# A minibinder against Asteraceae heat shock protein 70

## The starting complex

The starting design is an 82-residue minibinder with three helices and a strand, which lies along the edge of a β-sheet in its target, heat shock protein 70 from Asteraceae. All structures and binding effects described here are computed, and none has been measured.

Target sequence: MFTVFGIPPAPRKVPQIKNCFEIDDNGILTVTSEIVSTGVTEKLTITNQNGRLSKDEIEKMVKDADKYKHEDEEYKKKASAFNALEDCLHTMKNKMKNTRNRKKLMKMEHAVADTTKWLEHNQAASADELVRMKEYLESICV

Starting design: SIRAEIIQYARENSESPEEARRIAEILFEAYDALEPVLARLFRKNNLPPSLLREYLEEGFLAYLRRNGGRRRVEVTLPVPPQ

This is the structural model for those sequences.
Amino acid sequence: MFTVFGIPPAPRKVPQIKNCFEIDDNGILTVTSEIVSTGVTEKLTITNQNGRLSKDEIEKMVKDADKYKHEDEEYKKKASAFNALEDCLHTMKNKMKNTRNRKKLMKMEHAVADTTKWLEHNQAASADELVRMKEYLESICV
Amino acid sequence: SIRAEIIQYARENSESPEEARRIAEILFEAYDALEPVLARLFRKNNLPPSLLREYLEEGFLAYLRRNGGRRRVEVTLPVPPQ
């Protein structure tokens, strides 16, 4: 069992996860996800396929999917931008540990504090706003 | 959305509405199974919950691009750069 807290200080990468989808001769579905670096896995096997979909349900899903496409795309943009900004904050905090230039360190400290405070007060921020904050943070990390 | 991608894939990879339905059914089941598997993996390994949705959606889209619905498909995310 992998129980290490804290992602390794690997500034470029989140963990790689391997997903395996397998369907056997009996139509039984097994889904497995593995953290590549540690080999830790989880799996689920579907042995009873309740909720088999009718032709009418598939047609309704197509109509509903078109209806929600715009909302789903905006949600993905916002979630991705939020995660990227959080990762950028984490990276900058780690870089501050090794920054000797006092002027640069003070700029980095203020940027991290300002961005953290901004996030706490702007949980409804748009994807564009989140990207702009990330760009601001990156401009400080020359 | 994932649902729209599943239905589009099923139509593009079938010869009939009946075949498309079976493909879509398998893919919906696969998507529904991936979420709890990833959630348990994340919880047990203290991974940030904010990343779960990205891994779920990107992981399943990558599966579709590698001919989802086949007997065995393996996908690793994030995808390594070429």

The binder's strand pairs with the target's through backbone hydrogen bonds, from binder R71, V73, V75 and L77 to target I23, F21, N19 and I17 respectively. Helix 2 crosses the face of the sheet, where binder L34, V37 and L41 meet target residues that include V31, S33 and I17, and binder R40 and K44 form salt bridges with target E42. Helix 3 reaches target I17 and F21, and helix 1 touches target M61. Each candidate is compared with the reference, the best design up to that point.

## The strand edge and the helices beside it

For R71F, predicted binding to the target is steady, and the reference stays. In the loop before the binder's strand, arginine hydrogen-bonds to the backbone of target I23 and D24 and forms a salt bridge with D25. Phenylalanine keeps only a contact with I23, and the binder shifts. New contacts, such as binder L38 with target I17, may offset the lost polar ones.

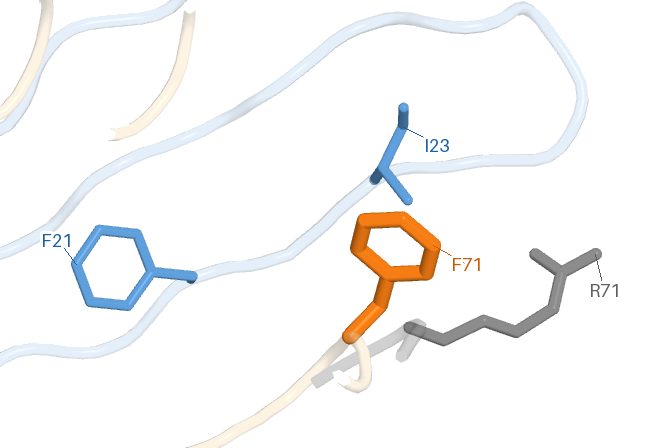
R71F near target F21 and I23, with the old binder laid onto the new pose, the old side chain gray, the new one orange and target residues blue. In every panel, a dashed line is a polar contact in that particular model; only those that persist from model to model count as bonds in the text.

The mutant combining E18Y, A30W, N46L and E57Y should bind the target less avidly than the reference, and is set aside. It cannot be placed reliably on the target. Of these binder positions, only A30 in helix 2 had a consistent contact, with target F21. Tryptophan may be too large there, though the other mutations could also be responsible.

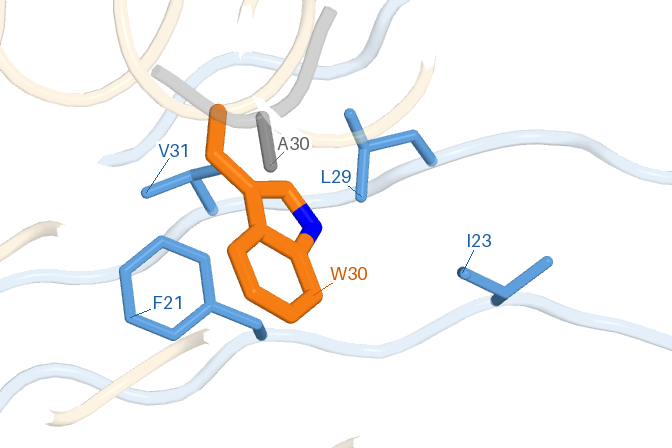
A30W, with the variant laid onto the earlier pose, beside target F21, I23, L29 and V31.

For the F60L variant, the interface is predicted to bind worse, so the mutation is not kept. Binder F60 in helix 3 rests against target F21, whereas the leucine variant has no dependable binding mode. The smaller side chain may cover the target's ring less well, or give less support to the binder's own fold.

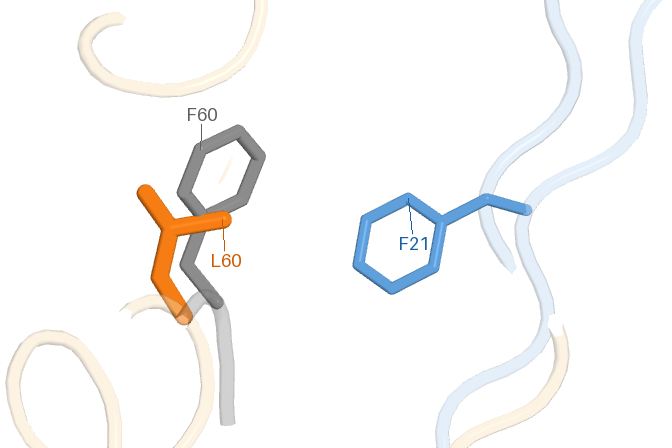
F60L, with the variant laid onto the earlier pose, beside target F21.

With L41F and R53Y, the modelled interaction is undermined, and both are discarded. Binder L41 nestles among target I17, S33 to I35 and V40 to E42, while R53 in helix 3 touches target Y75. The variant's position on the target is uncertain. A rigid ring might crowd the leucine's site, but its effect cannot be separated from that of R53Y.

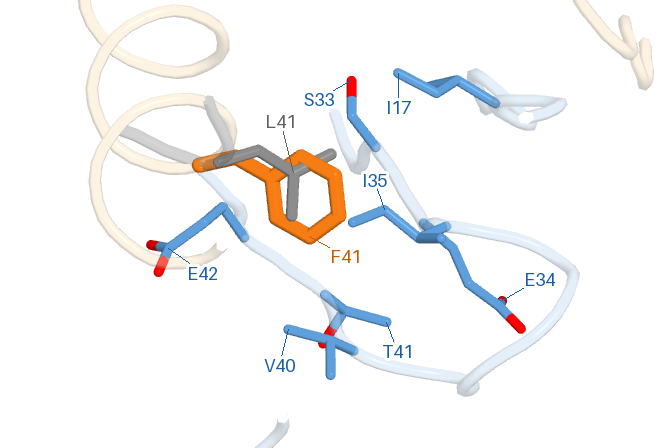
L41F, with the variant laid onto the earlier pose, among target I17, S33, E34, I35, V40, T41 and E42.

When V73I is introduced, the predicted complex is about as tight as before, and valine stays. Both residues pair with target F21 through the backbone. Both are also β-branched and suit a strand, which probably explains why the extra methyl group matters so little.

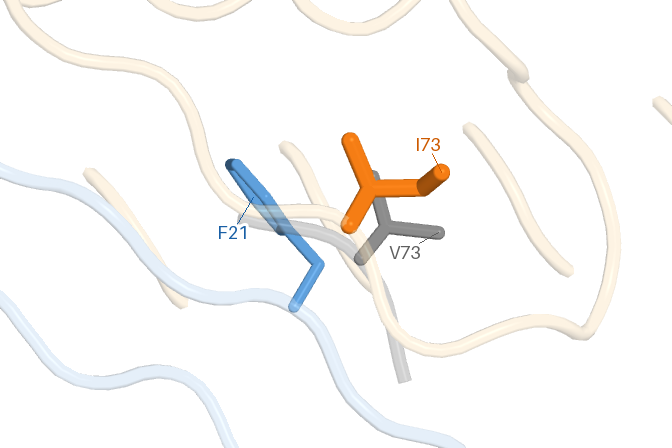
V73I beside target F21.

## Helix 2 and its surroundings

For L27G, predicted binding is much higher, and this candidate becomes the reference. Neither residue at this helix 2 position makes a lasting contact with the target, so the effect appears indirect. Binder Y55 trades its hydrogen bond to the backbone of target P15 for bonds to the I17 backbone and to N19, and leaves V14. Binder R11 gains a salt bridge with target D66, while F60 loses contact with F21. Removing the leucine may let the helices settle differently, although the contacts do not establish this.

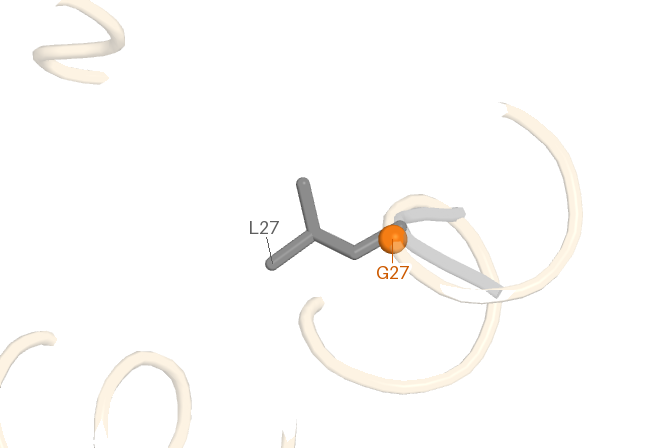
L27G, with the old binder laid onto the new pose and no target residue near enough to draw.

The R40W mutant should bind far less avidly than the reference, and is dropped. Arginine in helix 2 forms a salt bridge with target E42 and a hydrogen bond to the K43 backbone, whereas tryptophan merely lies against E42. The binder moves, and its Y55 returns to target P15, giving up the bonds to I17 and N19. A bulky ring seems ill suited to this polar spot and may disturb the wider interface.

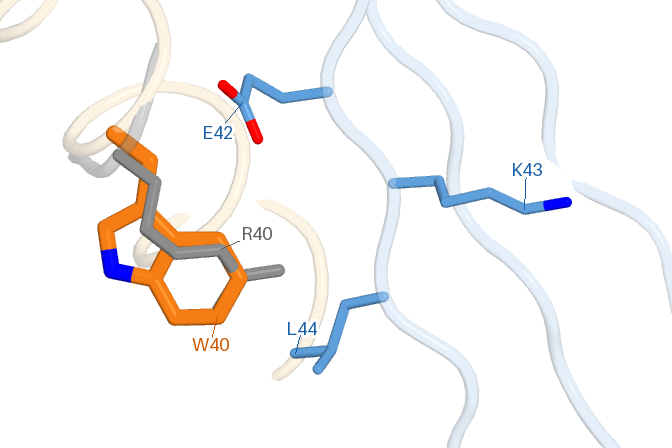
R40W beside target E42, K43 and L44.

For the variant with E25R and P36E, the modelled interface binds better, and both mutations enter the reference. Binder position 25 touches target I58 before and after, while E36 makes fuller contact with target L44 than proline did. Replacing a proline may also regularize helix 2, but neither mutation is tested alone. Binder L34 gains contact with target N19, and K44 moves toward target V40. Binder R40 loses its salt bridge with target E42, so that bridge is apparently dispensable here.

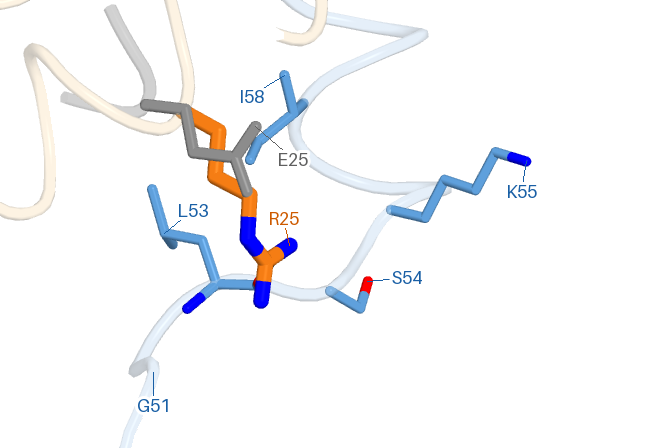
E25R near target G51, L53, S54, K55 and I58.

N46G leaves the predicted interaction essentially undisturbed, and is not carried forward. The position lies in the loop after helix 2, where neither residue engages the target consistently. Nearby, binder K44 exchanges contact with target V40 for contact with E42, at no evident cost or benefit.

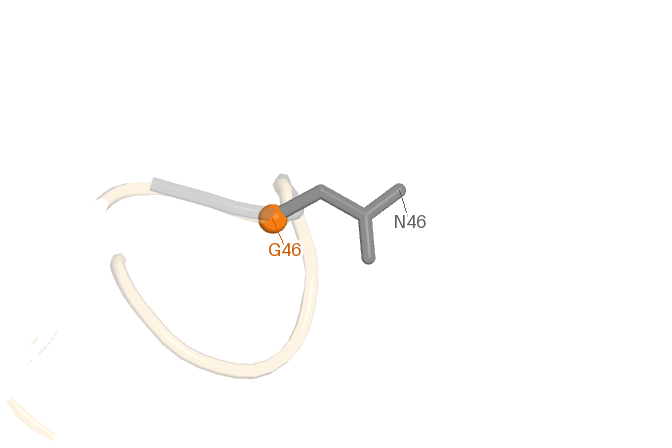
N46G, with no target residue near enough to draw.

When I26R, K44R, L51V and G59V are introduced, the predicted complex is tighter, and this candidate becomes the reference. Binder R26 retains the contact with target I23, adds L29 and hydrogen-bonds to the G27 backbone. Binder R44 keeps the salt bridge with target E42 and exchanges contact with V40 for a hydrogen bond to the T41 backbone. In helix 3, V59 reaches target N19 and F21, which glycine did not, while position 51 stays clear of the target. Binder A30 and L34 lose their contacts with target F21 and N19 respectively. The added hydrogen bonds and nonpolar surface plausibly help, but no single mutation can be credited.

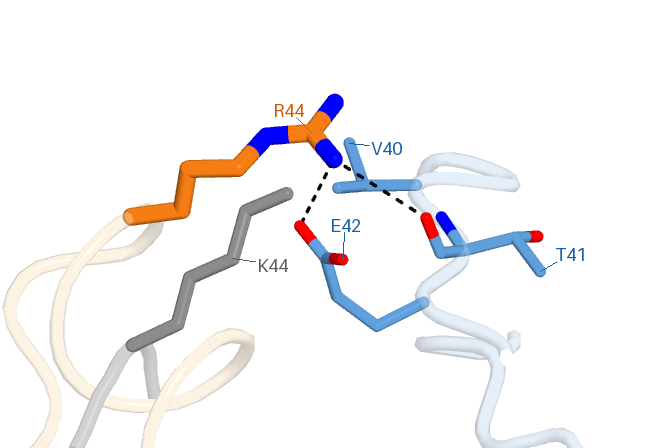
K44R beside target V40, T41 and E42.

## The sheet face and the rim of the interface

For E36P, L41F, V73A and P78Y together, predicted binding is much lower, and none is kept. No trustworthy placement emerges. The set returns proline to helix 2 where the binder meets target L44, and again puts a ring into the site around L41. It also places alanine, a poorer strand former, opposite target F21, and tyrosine where P78 only grazed target V14 to Q16. Any of these could contribute.

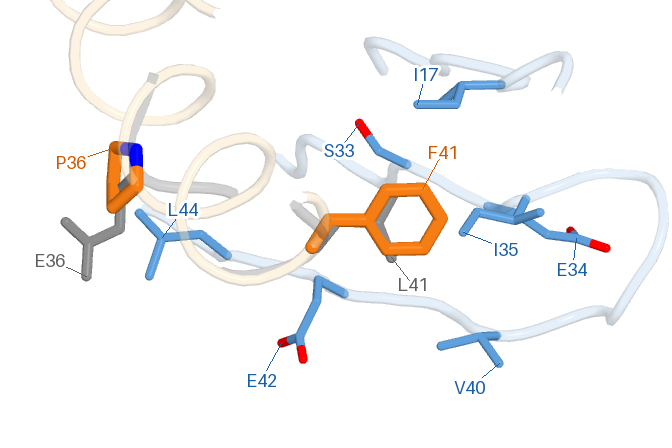
L41F and E36P, with the variant laid onto the earlier pose, near target I17, S33, E34, I35, V40, E42 and L44.

The I7F mutant should bind about as the reference does, so isoleucine remains. By this stage binder I7 in helix 1 has no persistent target contact. Phenylalanine reaches target A65, but this small peripheral contact seems to add little.

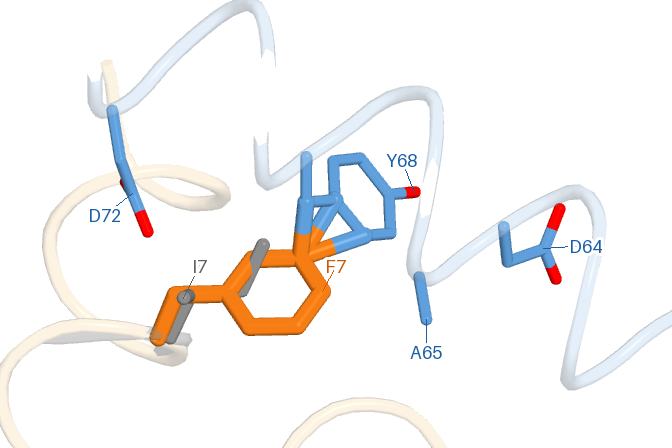
I7F, with the old binder laid onto the new pose, near target D64, A65, Y68 and D72.

For the variant with A33S, L34A, L41D and P81N, the interface is predicted to bind far worse, and the reference stands. The model finds no convincing way to dock it. Binder A33 and L34 covered target V31, with L34 also meeting F21, while P81 had no regular contact. The helix 2 mutations strip away nonpolar surface, and D41 would put a negative charge beside target I17, I35 and E42. That is a likely cause, though the individual effects are unresolved.

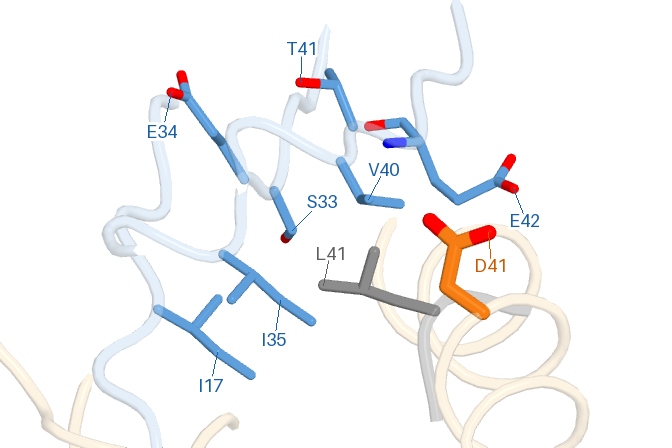
L41D, with the variant laid onto the earlier pose, among target I17, S33, E34, I35, V40, T41 and E42.

P78A leaves the computed interaction largely unaffected, and is not adopted. At the end of the binder's strand, proline and alanine alike only brush target V14, P15 and Q16, suggesting that the proline ring contributes little.

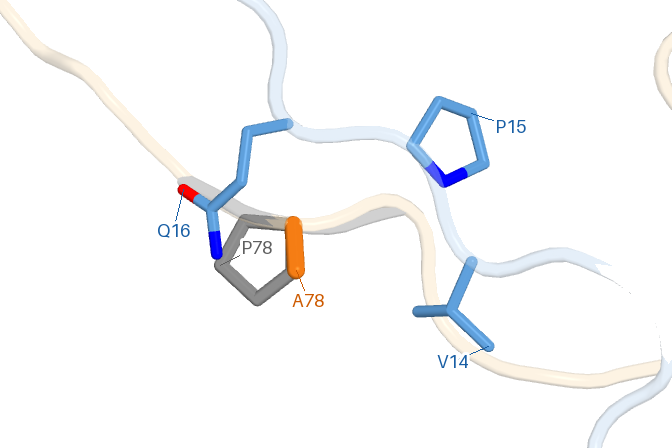
P78A, with the old binder laid onto the new pose, beside target V14, P15 and Q16.

When N45A is introduced, the predicted complex is little different, and asparagine is retained. Binder N45, at the end of helix 2, rests against target I35 and V40, whereas alanine just skims I35. These contacts seem to carry little weight.

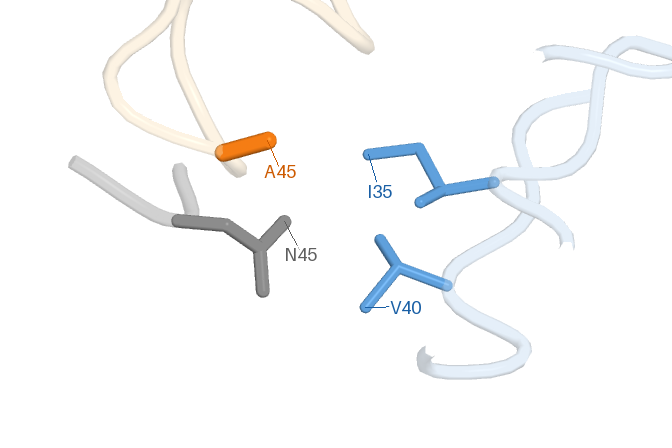
N45A near target I35 and V40.

## Helices 2 and 3 against the sheet

For V37R, Y55M, R72I and P78S together, predicted binding is much lower, and the set is rejected. The binder's location becomes uncertain. Binder V37 sat against target S33 and E42 to L44, where a long, charged arginine may fit poorly. Methionine cannot reproduce the hydrogen bonds from binder Y55 to target I17 and N19, nor isoleucine the salt bridge from R72 to target E22. Binder P78 was only marginally involved. The loss cannot be assigned to one mutation.

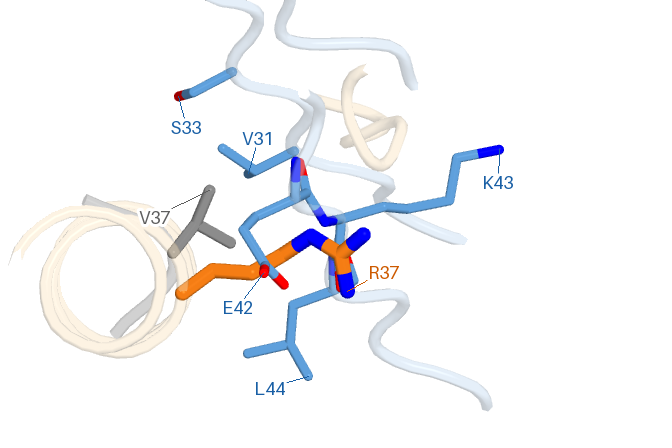
V37R, with the variant laid onto the earlier pose, near target V31, S33, E42, K43 and L44.

The mutant with L38F and N45D should bind less avidly than the reference, and is not kept. In helix 2, F38 presses on target N19 and S33, which leucine scarcely reached. Binder D45 leaves target I35 and V40 and only grazes V4 and I7. Binder F42 gains contact with target I17, but R44 loses its bonds to T41 and E42, L41 leaves T41, and R21 approaches the like-charged target K55. Either the larger ring or the new charge may displace the end of the helix.

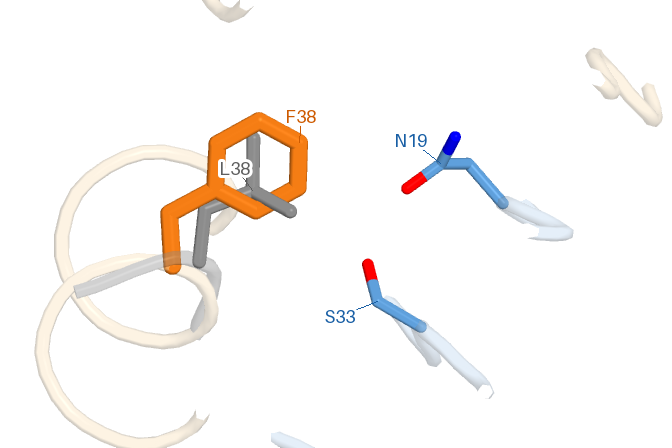
L38F, with the old binder laid onto the new pose, beside target N19 and S33.

For the Y55T variant, the interface is predicted to bind far worse, and tyrosine stays. From helix 3, binder Y55 lies against target I17 and hydrogen-bonds to its backbone and to N19. With threonine, no reliable complex is obtained. Threonine also has a hydroxyl, but is probably too short to reach these partners and lacks a ring to cover I17.

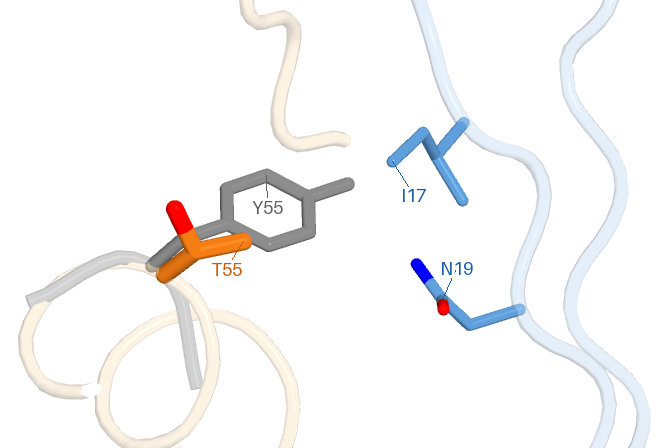
Y55T, with the variant laid onto the earlier pose, beside target I17 and N19.

## What the target asks of a binder

The best design overall carries E25R, I26R, L27G, P36E, K44R, L51V and G59V. It is predicted to bind far better than the starting design, and its interface is modelled with confidence.

Final design: SIRAEIIQYARENSESPEEARRIARRGFEAYDALEEVLARLFRRNNLPPSVLREYLEEVFLAYLRRNGGRRRVEVTLPVPPQ

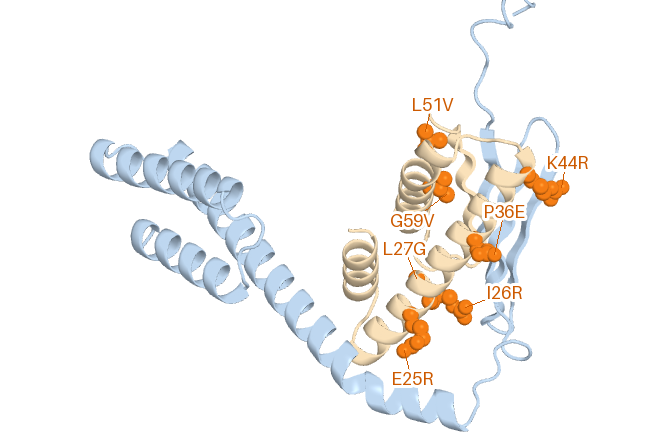
The final complex, with the target pale blue, the binder pale orange and side chains that differ from the start as orange spheres.

The predictions favor a binder that extends the target's sheet and covers its face. Backbone pairing runs from binder R71 to V79 along target I23 to P15, and tolerates either valine or isoleucine at binder position 73. On the face, the favored design uses compact nonpolar side chains at binder positions 33, 34, 37, 41 and 59 against target I17, F21, V31 and I35 and their neighbours. Tyrosine at binder position 55 supplies both a ring and a far-reaching hydroxyl for target I17 and N19.

At the margins, the favored design has arginine at binder positions 26, 40 and 44, next to the target's G27 backbone, E42 and T41, although only position 40 is tested alone. The clearest single predicted gain comes from glycine at binder position 27, away from the target. The mutations tried singly at positions 7, 45, 46, 71 and 78 make little difference.

The predictions disfavor tryptophan at binder position 40, threonine at 55 and, at least in the starting design, leucine at 60. With less certainty, because these mutations appear only in combinations, they also argue against large rings or charges where helix 2 sits closest to the sheet, particularly at position 41.